User: Which surface of the bacterial chemotaxis protein CheW does this 83-residue minibinder cover?

Target: MTNHNPPDNRPKPGKYLTFMLGSEHYSLPILKVREIMRLCPITPVPRMPVYIQGVINLRGKIVPVLDLRARFRLPEFTDRDRVCIIVVQLDSADGKANLMGMIVDIVEEVSQFTQAEIEPTPDFGGLIDTRYITGMTNTKGTVKTLLDLDKLLTMDGDIDLQQVFREAA

Starting binder: DDEDDEEEFKSILEFLEGFILDGDEDAFEELLKRIEKVENREILRDLFNIVVIYLQFDPDPSEEEKKKVPKIIKKLYKLIKNR

Predicted complex (target, then binder):
């Protein structure tokens, strides 16, 4: 007899902030959000992946800012007047809090997702990189991709970017 | 002290979560009690931002949220000004 109750790693039901990159919808847990701000000057950091736009100084903390379109290799967005930075709190293995800014096209709204509405990431047969996706939901006629925020700063074979920015602070 | 502040913040977020996810009245009451005791202005500012963003972007708040979320915001605003 095998154990039929494996750990459930699906995202928790709850309240999520939905935002857009182009015509695609993404969501993250609302309680991870720390600030939403208009695009502002970003200090470049040399020798970083292209999706790292640089850093900002948020009340004395050095916060890396990611361009999510570049991170996900999406087409460029042409209307930058509405572009925002969402600052989120990351979970760290060493227990220290980290912040990360993400450039997004449009912040949309808070939605509530039930457990039944949240589905595990589909198996695309290896055609799509799903490492930064914790699940998906189809609510109100739109599919929303639930992001794994902690995976956005890490890449296979790359420097631990969370560690680099934590130490610079 | 920074570890104490971080633990306090996380604890307060758990009560906020209980209220906004489940409508937990006991969590709401404990949230109000706990934020009153917060001395660290940065924690109060982070909590204020979270709740304001939540209210700003929630298109269909429950009747309890319409009534109680503004109370949370007002209390946090007053505390931030007084610290």

Advisor: It covers a patch made mostly of strands, where the target's hydrophobic Leu17, Ile30, Leu31, Val33, Ile36, Val107 and Val110 lie alongside its positively charged Lys15, Arg34 and Arg59. The binder's first and third helices supply most contacts. All structures and outcomes here are computed predictions, not assay measurements. Each variant is compared with the working design, the best one so far.

User: Does F9V+L16F+N49Q strengthen the binder's hold?

Advisor: No, predicted binding gets weaker. The binder's Asn49 hydrogen-bonds to the backbone of target Arg34, whereas the longer Gln only grazes that residue and Glu35. Val9 also loses the packing Phe9 has against that arginine, while Phe16 still meets target Leu31. The starting design stays.

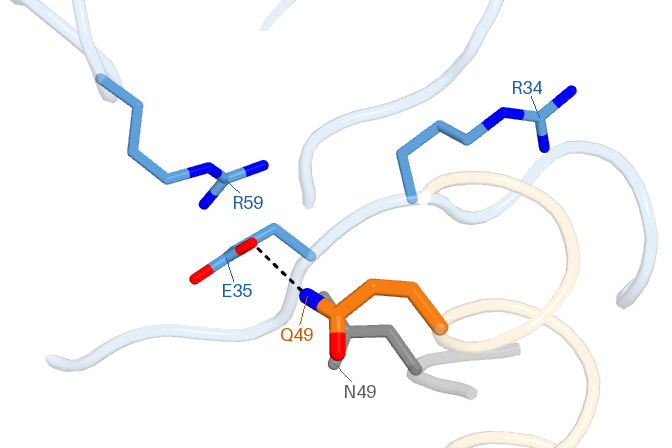
N49Q near target Arg34, Glu35 and Arg59, with the old side chain gray, the new one orange and target residues blue. Only one of the repeated predictions is pictured each time, with dashes for its possible hydrogen bonds; a bond that most other predictions lack is treated as absent in the text.

User: Is D46Y+I50P worse at binding than the working design, or better?

Advisor: Far worse, by prediction, with no reliable placement on the target. Binder Asp46 and Ile50 normally rest against target Arg34, and the aspartate pairs with target Arg59. Tyrosine removes that charge, and proline probably distorts the third helix.

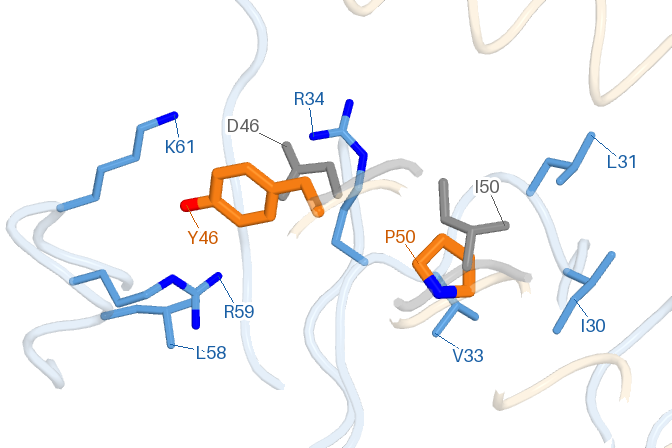
D46Y+I50P beside target Leu31, Arg34 and Arg59.

User: In which direction does E6P+D46Q push binding?

Advisor: Predicted binding stays about level, so neither replacement is kept. Binder position 6 has little contact to lose. Gln46 gives up the salt bridge to target Arg59, and binder Asn49 loses its hydrogen bond. The contacts don't explain why these losses are tolerated.

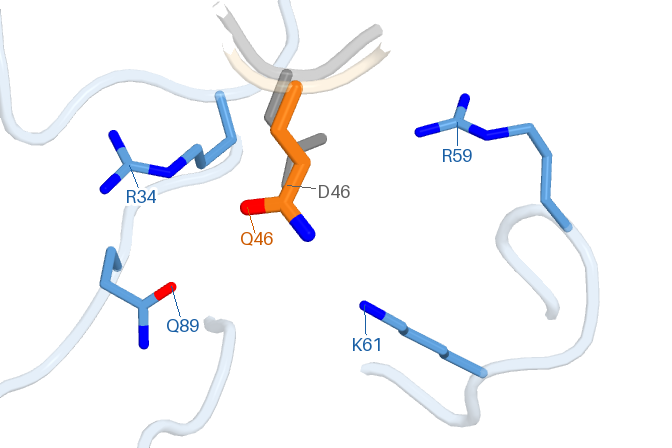
D46Q with target Arg34, Arg59 and Lys61.

User: Should Y54W+F57I be carried forward?

Advisor: No, it is predicted to undermine binding severely, leaving no dependable bound structure. Binder Tyr54 hydrogen-bonds to target Lys15, while binder Phe57 nestles against target Leu17, Ile36, Val107 and Glu109. Tryptophan may crowd the first site, and isoleucine may fill the second poorly, but their effects can't be separated.

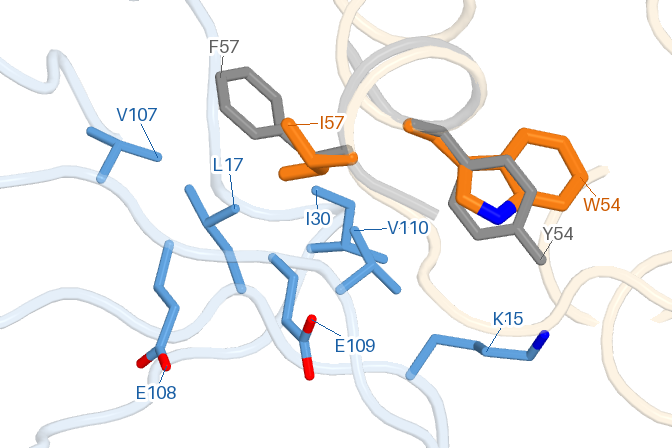
Y54W+F57I laid onto the earlier design's pose, near target Lys15, Leu17, Val107 and Val110.

User: What consequence does L21E+D58L have for binding?

Advisor: Modelled binding becomes much weaker, and the binder's position is uncertain. Its Leu21 ordinarily covers target Gly14 and Lys15, and its Asp58 forms a salt bridge with that lysine. Putting charge at a packing site while removing it from an ion pair could hurt at either place.

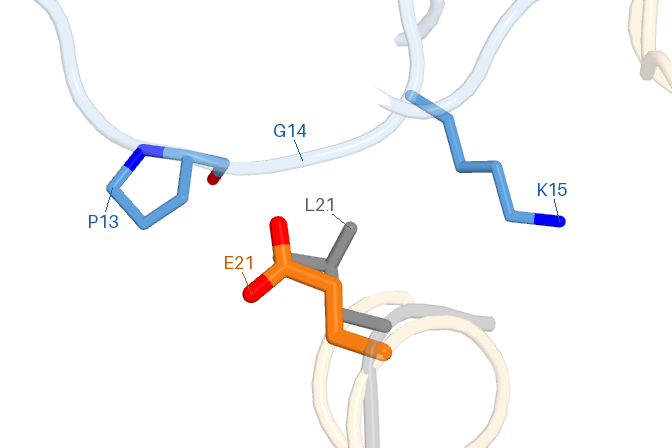
L21E superimposed on the earlier pose, beside target Pro13, Gly14 and Lys15.

User: Which binds more strongly, L21Y+R45Y+K75R or the working design?

Advisor: The variant is predicted to be stronger and becomes the working design. Binder Tyr21 spreads over target Pro13, Gly14 and Gln112, where leucine meets Gly14 and Lys15. Binder Tyr45 still leans on target Arg59, presumably without the repulsion between two arginines. Binder Arg75 makes no lasting contact. Elsewhere, binder Glu42 gains a salt bridge to target Lys61, while binder Asp58 and Glu65 lose theirs to target Lys15. No single replacement can take the credit.

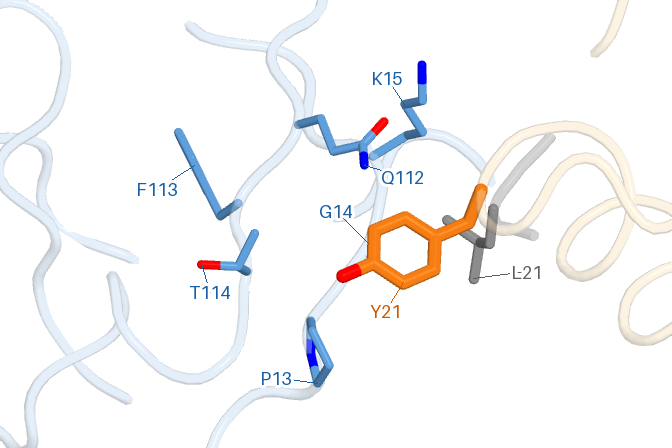
L21Y against target Pro13, Gly14, Lys15 and Gln112.

User: Does I20Q+Y21V+Y45L tighten the binder's grip?

Advisor: No, computed binding is far weaker, with no trustworthy arrangement of the pair. The binder loses the rings that lie against target Pro13 and Arg59, and its Ile20, next to target Lys15, turns polar. Reduced hydrophobic coverage is a plausible cause.

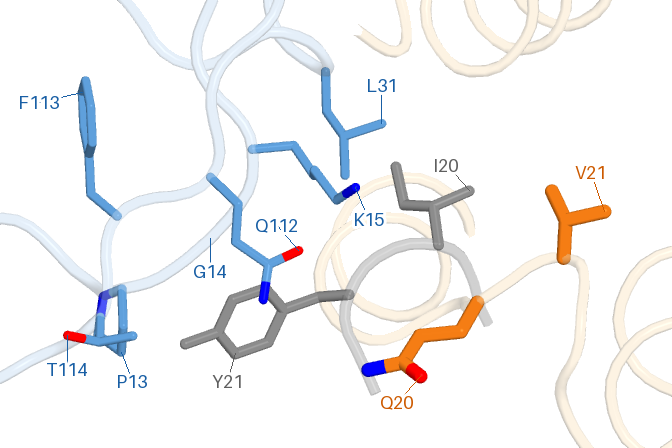
I20Q+Y21V overlaid on the earlier pose, near target Pro13, Lys15 and Gln112.

User: Does Y21V+Y45R+I53E bind worse or better than the working design?

Advisor: Much worse in the prediction, which settles on no clear complex. Binder Ile53 sits against target Val33, Glu35 and Ile36, so glutamate would probably bury a charge beside another acid. Both recently acquired tyrosines disappear too.

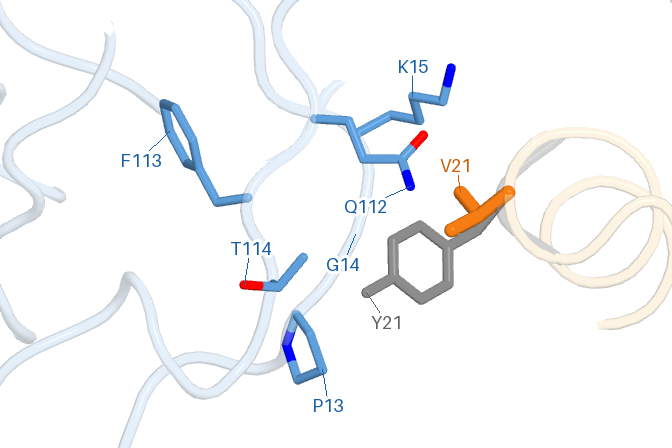
Y21V placed on the earlier pose, with target Pro13, Gly14 and Gln112.

User: Which way does L13F+I53L+D58A move binding?

Advisor: Sharply downward, as modelled, without a reliable bound position. In the working design, binder Leu13 only brushes target Leu31 and Arg34, and binder Asp58 skims target Val110. Extra bulk at binder position 13, reshaping at 53 or lost charge at 58 could each contribute.

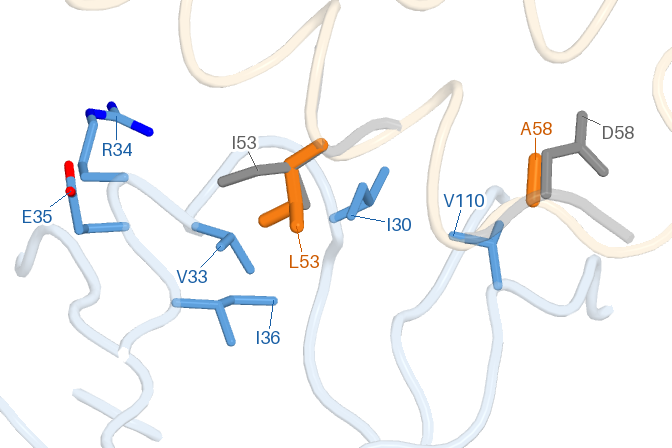
I53L+D58A laid over the earlier pose, near target Val33, Ile36 and Val110.

User: Should E17D+D24S+S62V go into the working design?

Advisor: No, it is expected to weaken binding. Binder Asp17 touches target Leu31 as glutamate does, and binder loop positions 24 and 62 make no stable contact before or after. Binder Tyr54 loses its packing against target Ile30, though binder Asp58 regains its salt bridge. The cause is unclear.

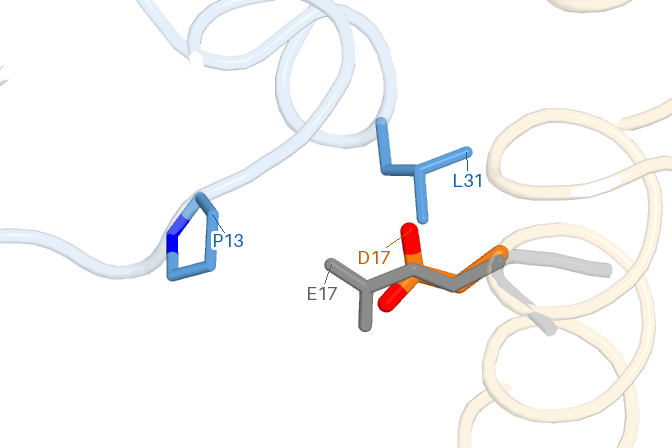
E17D beside target Pro13 and Leu31.

User: What does L16W+Y21R+Y54W do to binding?

Advisor: Predicted binding becomes far weaker, and no convincing complex emerges. Binder Leu16 and Tyr54 fit against target Leu31 and Ile30 respectively, where tryptophans may be too large. Arginine at binder position 21 would also bring positive charge near target Lys15.

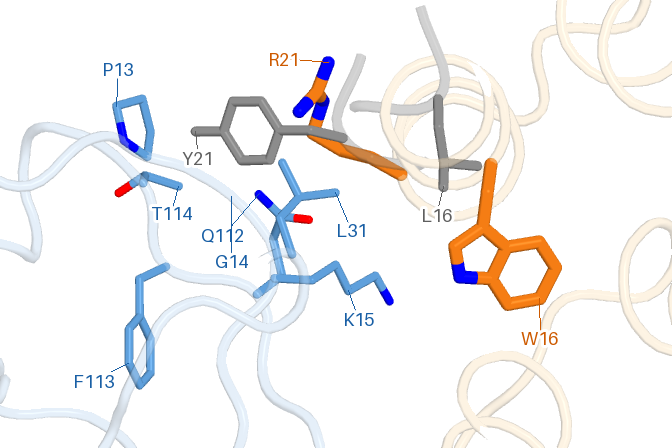
L16W+Y21R with target Pro13, Lys15, Leu31 and Gln112.

User: How does E6Q+E17D rank against the working design?

Advisor: The variant appears stronger in the prediction, and both replacements are kept. Binder position 6 loses a faint contact with target Gln89, while binder Asp17 stays on target Leu31. These contacts don't explain the gain. E17D also occurs in a losing variant, so its own contribution is uncertain.

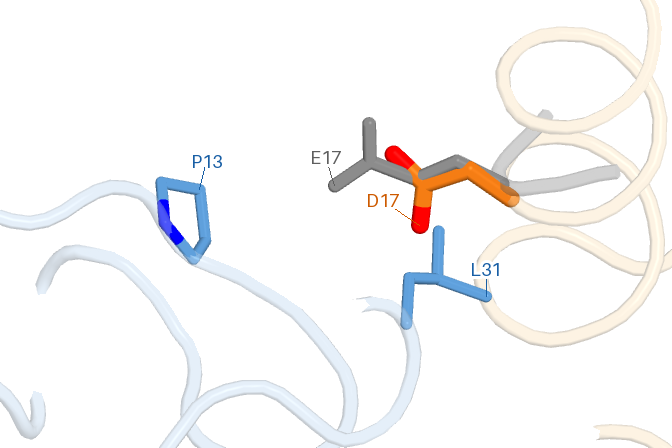
E17D next to target Leu31 and Pro13.

User: Does N40S+Y77E strengthen binding?

Advisor: Yes, computed binding improves, making this the working design. Neither binder position, 40 in a loop or 77 in the fourth helix, steadily touches the target before or after. Binder Ile20 gains a backbone hydrogen bond with target Lys15, so the effect may be indirect, through how the binder sits.

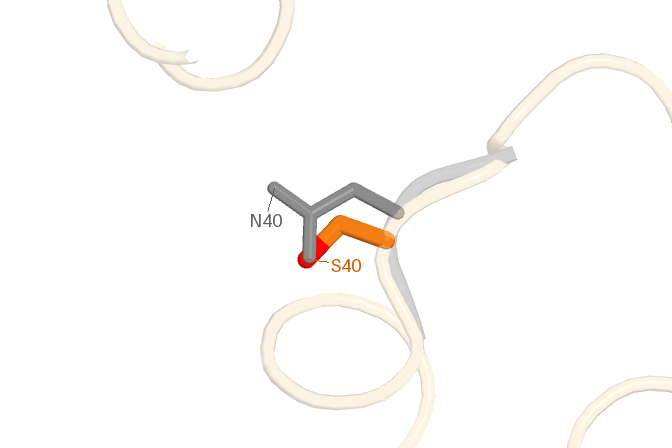
N40S, with no target residue close enough to draw.

User: Is E14L+Y21H worse or better than that design?

Advisor: Its predicted binding is far worse. Binder His21 retains target Gly14 but loses tyrosine's contacts with target Pro13 and Gln112. Binder position 14 stays out of contact, so the smaller, more polar ring is the likelier cause, though it isn't tested alone.

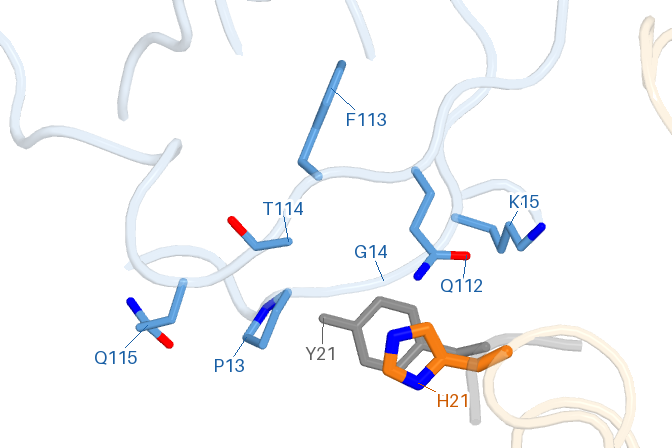
Y21H near target Pro13, Gly14 and Gln112.

User: In which direction does E14D+I20L+Y21L shift binding?

Advisor: Downward, by prediction. Binder Leu20 still rests on target Lys15 but lacks the backbone hydrogen bond, and binder Leu21 reaches only target Gln112. Binder Asp14 remains off the interface. Leucine seems to cover this patch less fully than a flat tyrosine ring.

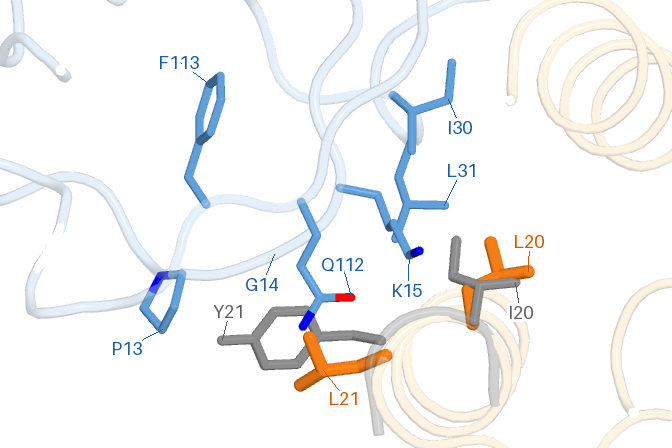
I20L+Y21L beside target Pro13, Gly14, Lys15 and Gln112.

User: Should Y21F+E42N be adopted?

Advisor: No, it is predicted to undermine binding greatly. Binder Phe21 keeps all of tyrosine's packing partners, but binder Asn42 loses the salt bridge to target Lys61, and binder Ile20 loses its backbone hydrogen bond. The missing charge, the missing hydroxyl or both may be responsible.

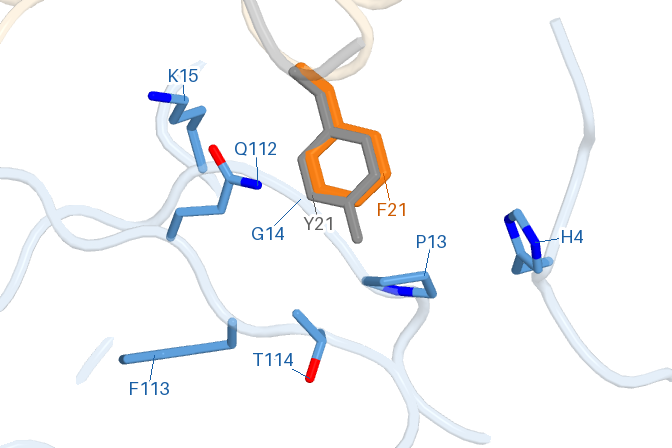
Y21F against target Pro13, Gly14 and Gln112.

User: What effect does I50V+F57W have on binding?

Advisor: Essentially none is predicted, so the working design stays. Binder Trp57 keeps phenylalanine's hydrophobic partners and the backbone hydrogen bond to target Val110, trading target Glu109 for Glu108. Binder Val50 retains target Leu31 and adds Arg34. The site around binder position 57 apparently accepts a larger aromatic ring.

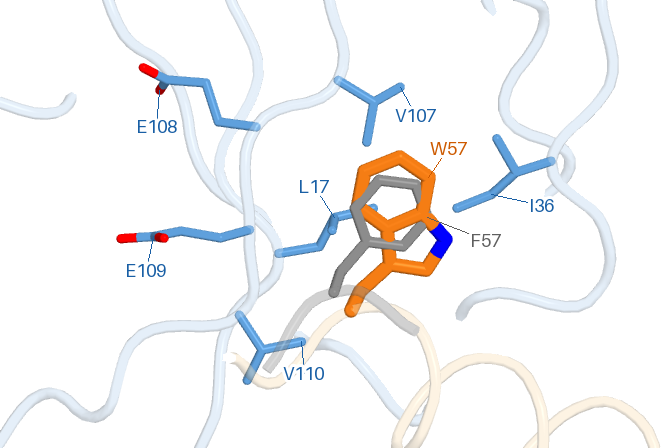
F57W among target Leu17, Ile36, Val107 and Val110.

User: Which holds the target more strongly, I53L+D58E or the working design?

Advisor: Neither; they look equivalent in the prediction, and the variant isn't kept. Binder Leu53 keeps target Glu35 and Ile36 but loses Val33. The longer Glu58 on the binder reaches target Lys15 for a salt bridge and settles against target Val110. These changes may offset each other, and they suggest I53L alone doesn't explain the collapse of L13F+I53L+D58A.

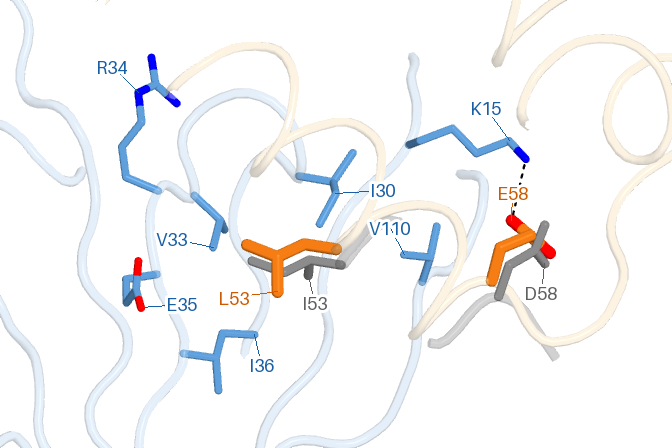
I53L+D58E with target Lys15, Val33, Ile36 and Val110.

User: Which design is best overall?

Advisor: The one carrying E6Q+E17D+L21Y+N40S+R45Y+K75R+Y77E. It is predicted to bind far better than the start, with a confidently modelled interface.

Final binder: DDEDDQEEFKSILEFLDGFIYDGDEDAFEELLKRIEKVESREILYDLFNIVVIYLQFDPDPSEEEKKKVPKIIKRLEKLIKNR

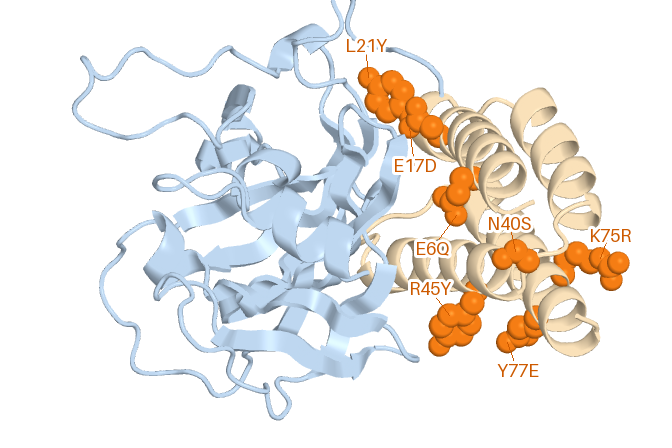
The whole final complex, with the target pale blue, the binder pale orange and side chains that differ from the start as orange spheres.

User: What does this target want from a binder?

Advisor: The predictions favor a hydrophobic core on the binder's third helix: isoleucine or leucine at 53 against target Ile36, tyrosine at 54 bonding to target Lys15, and phenylalanine or tryptophan at 57 over target Leu17 and Val107. Binder Leu13, Leu16 and Ile50 gather around target Leu31.

Around that core, they favor binder Ile20 on target Lys15, binder Tyr21 across target Pro13, Gly14 and Gln112, and binder Asn49 bonding to the backbone of target Arg34. An uncharged ring at binder position 45 seems to suit target Arg59, as an acid at binder position 42 suits target Lys61.

They disfavor variants with proline within the third helix, charge at binder positions 21 or 53, smaller side chains in place of Tyr21, or tryptophan at 54. Because every variant combines replacements, these preferences for individual positions remain inferences.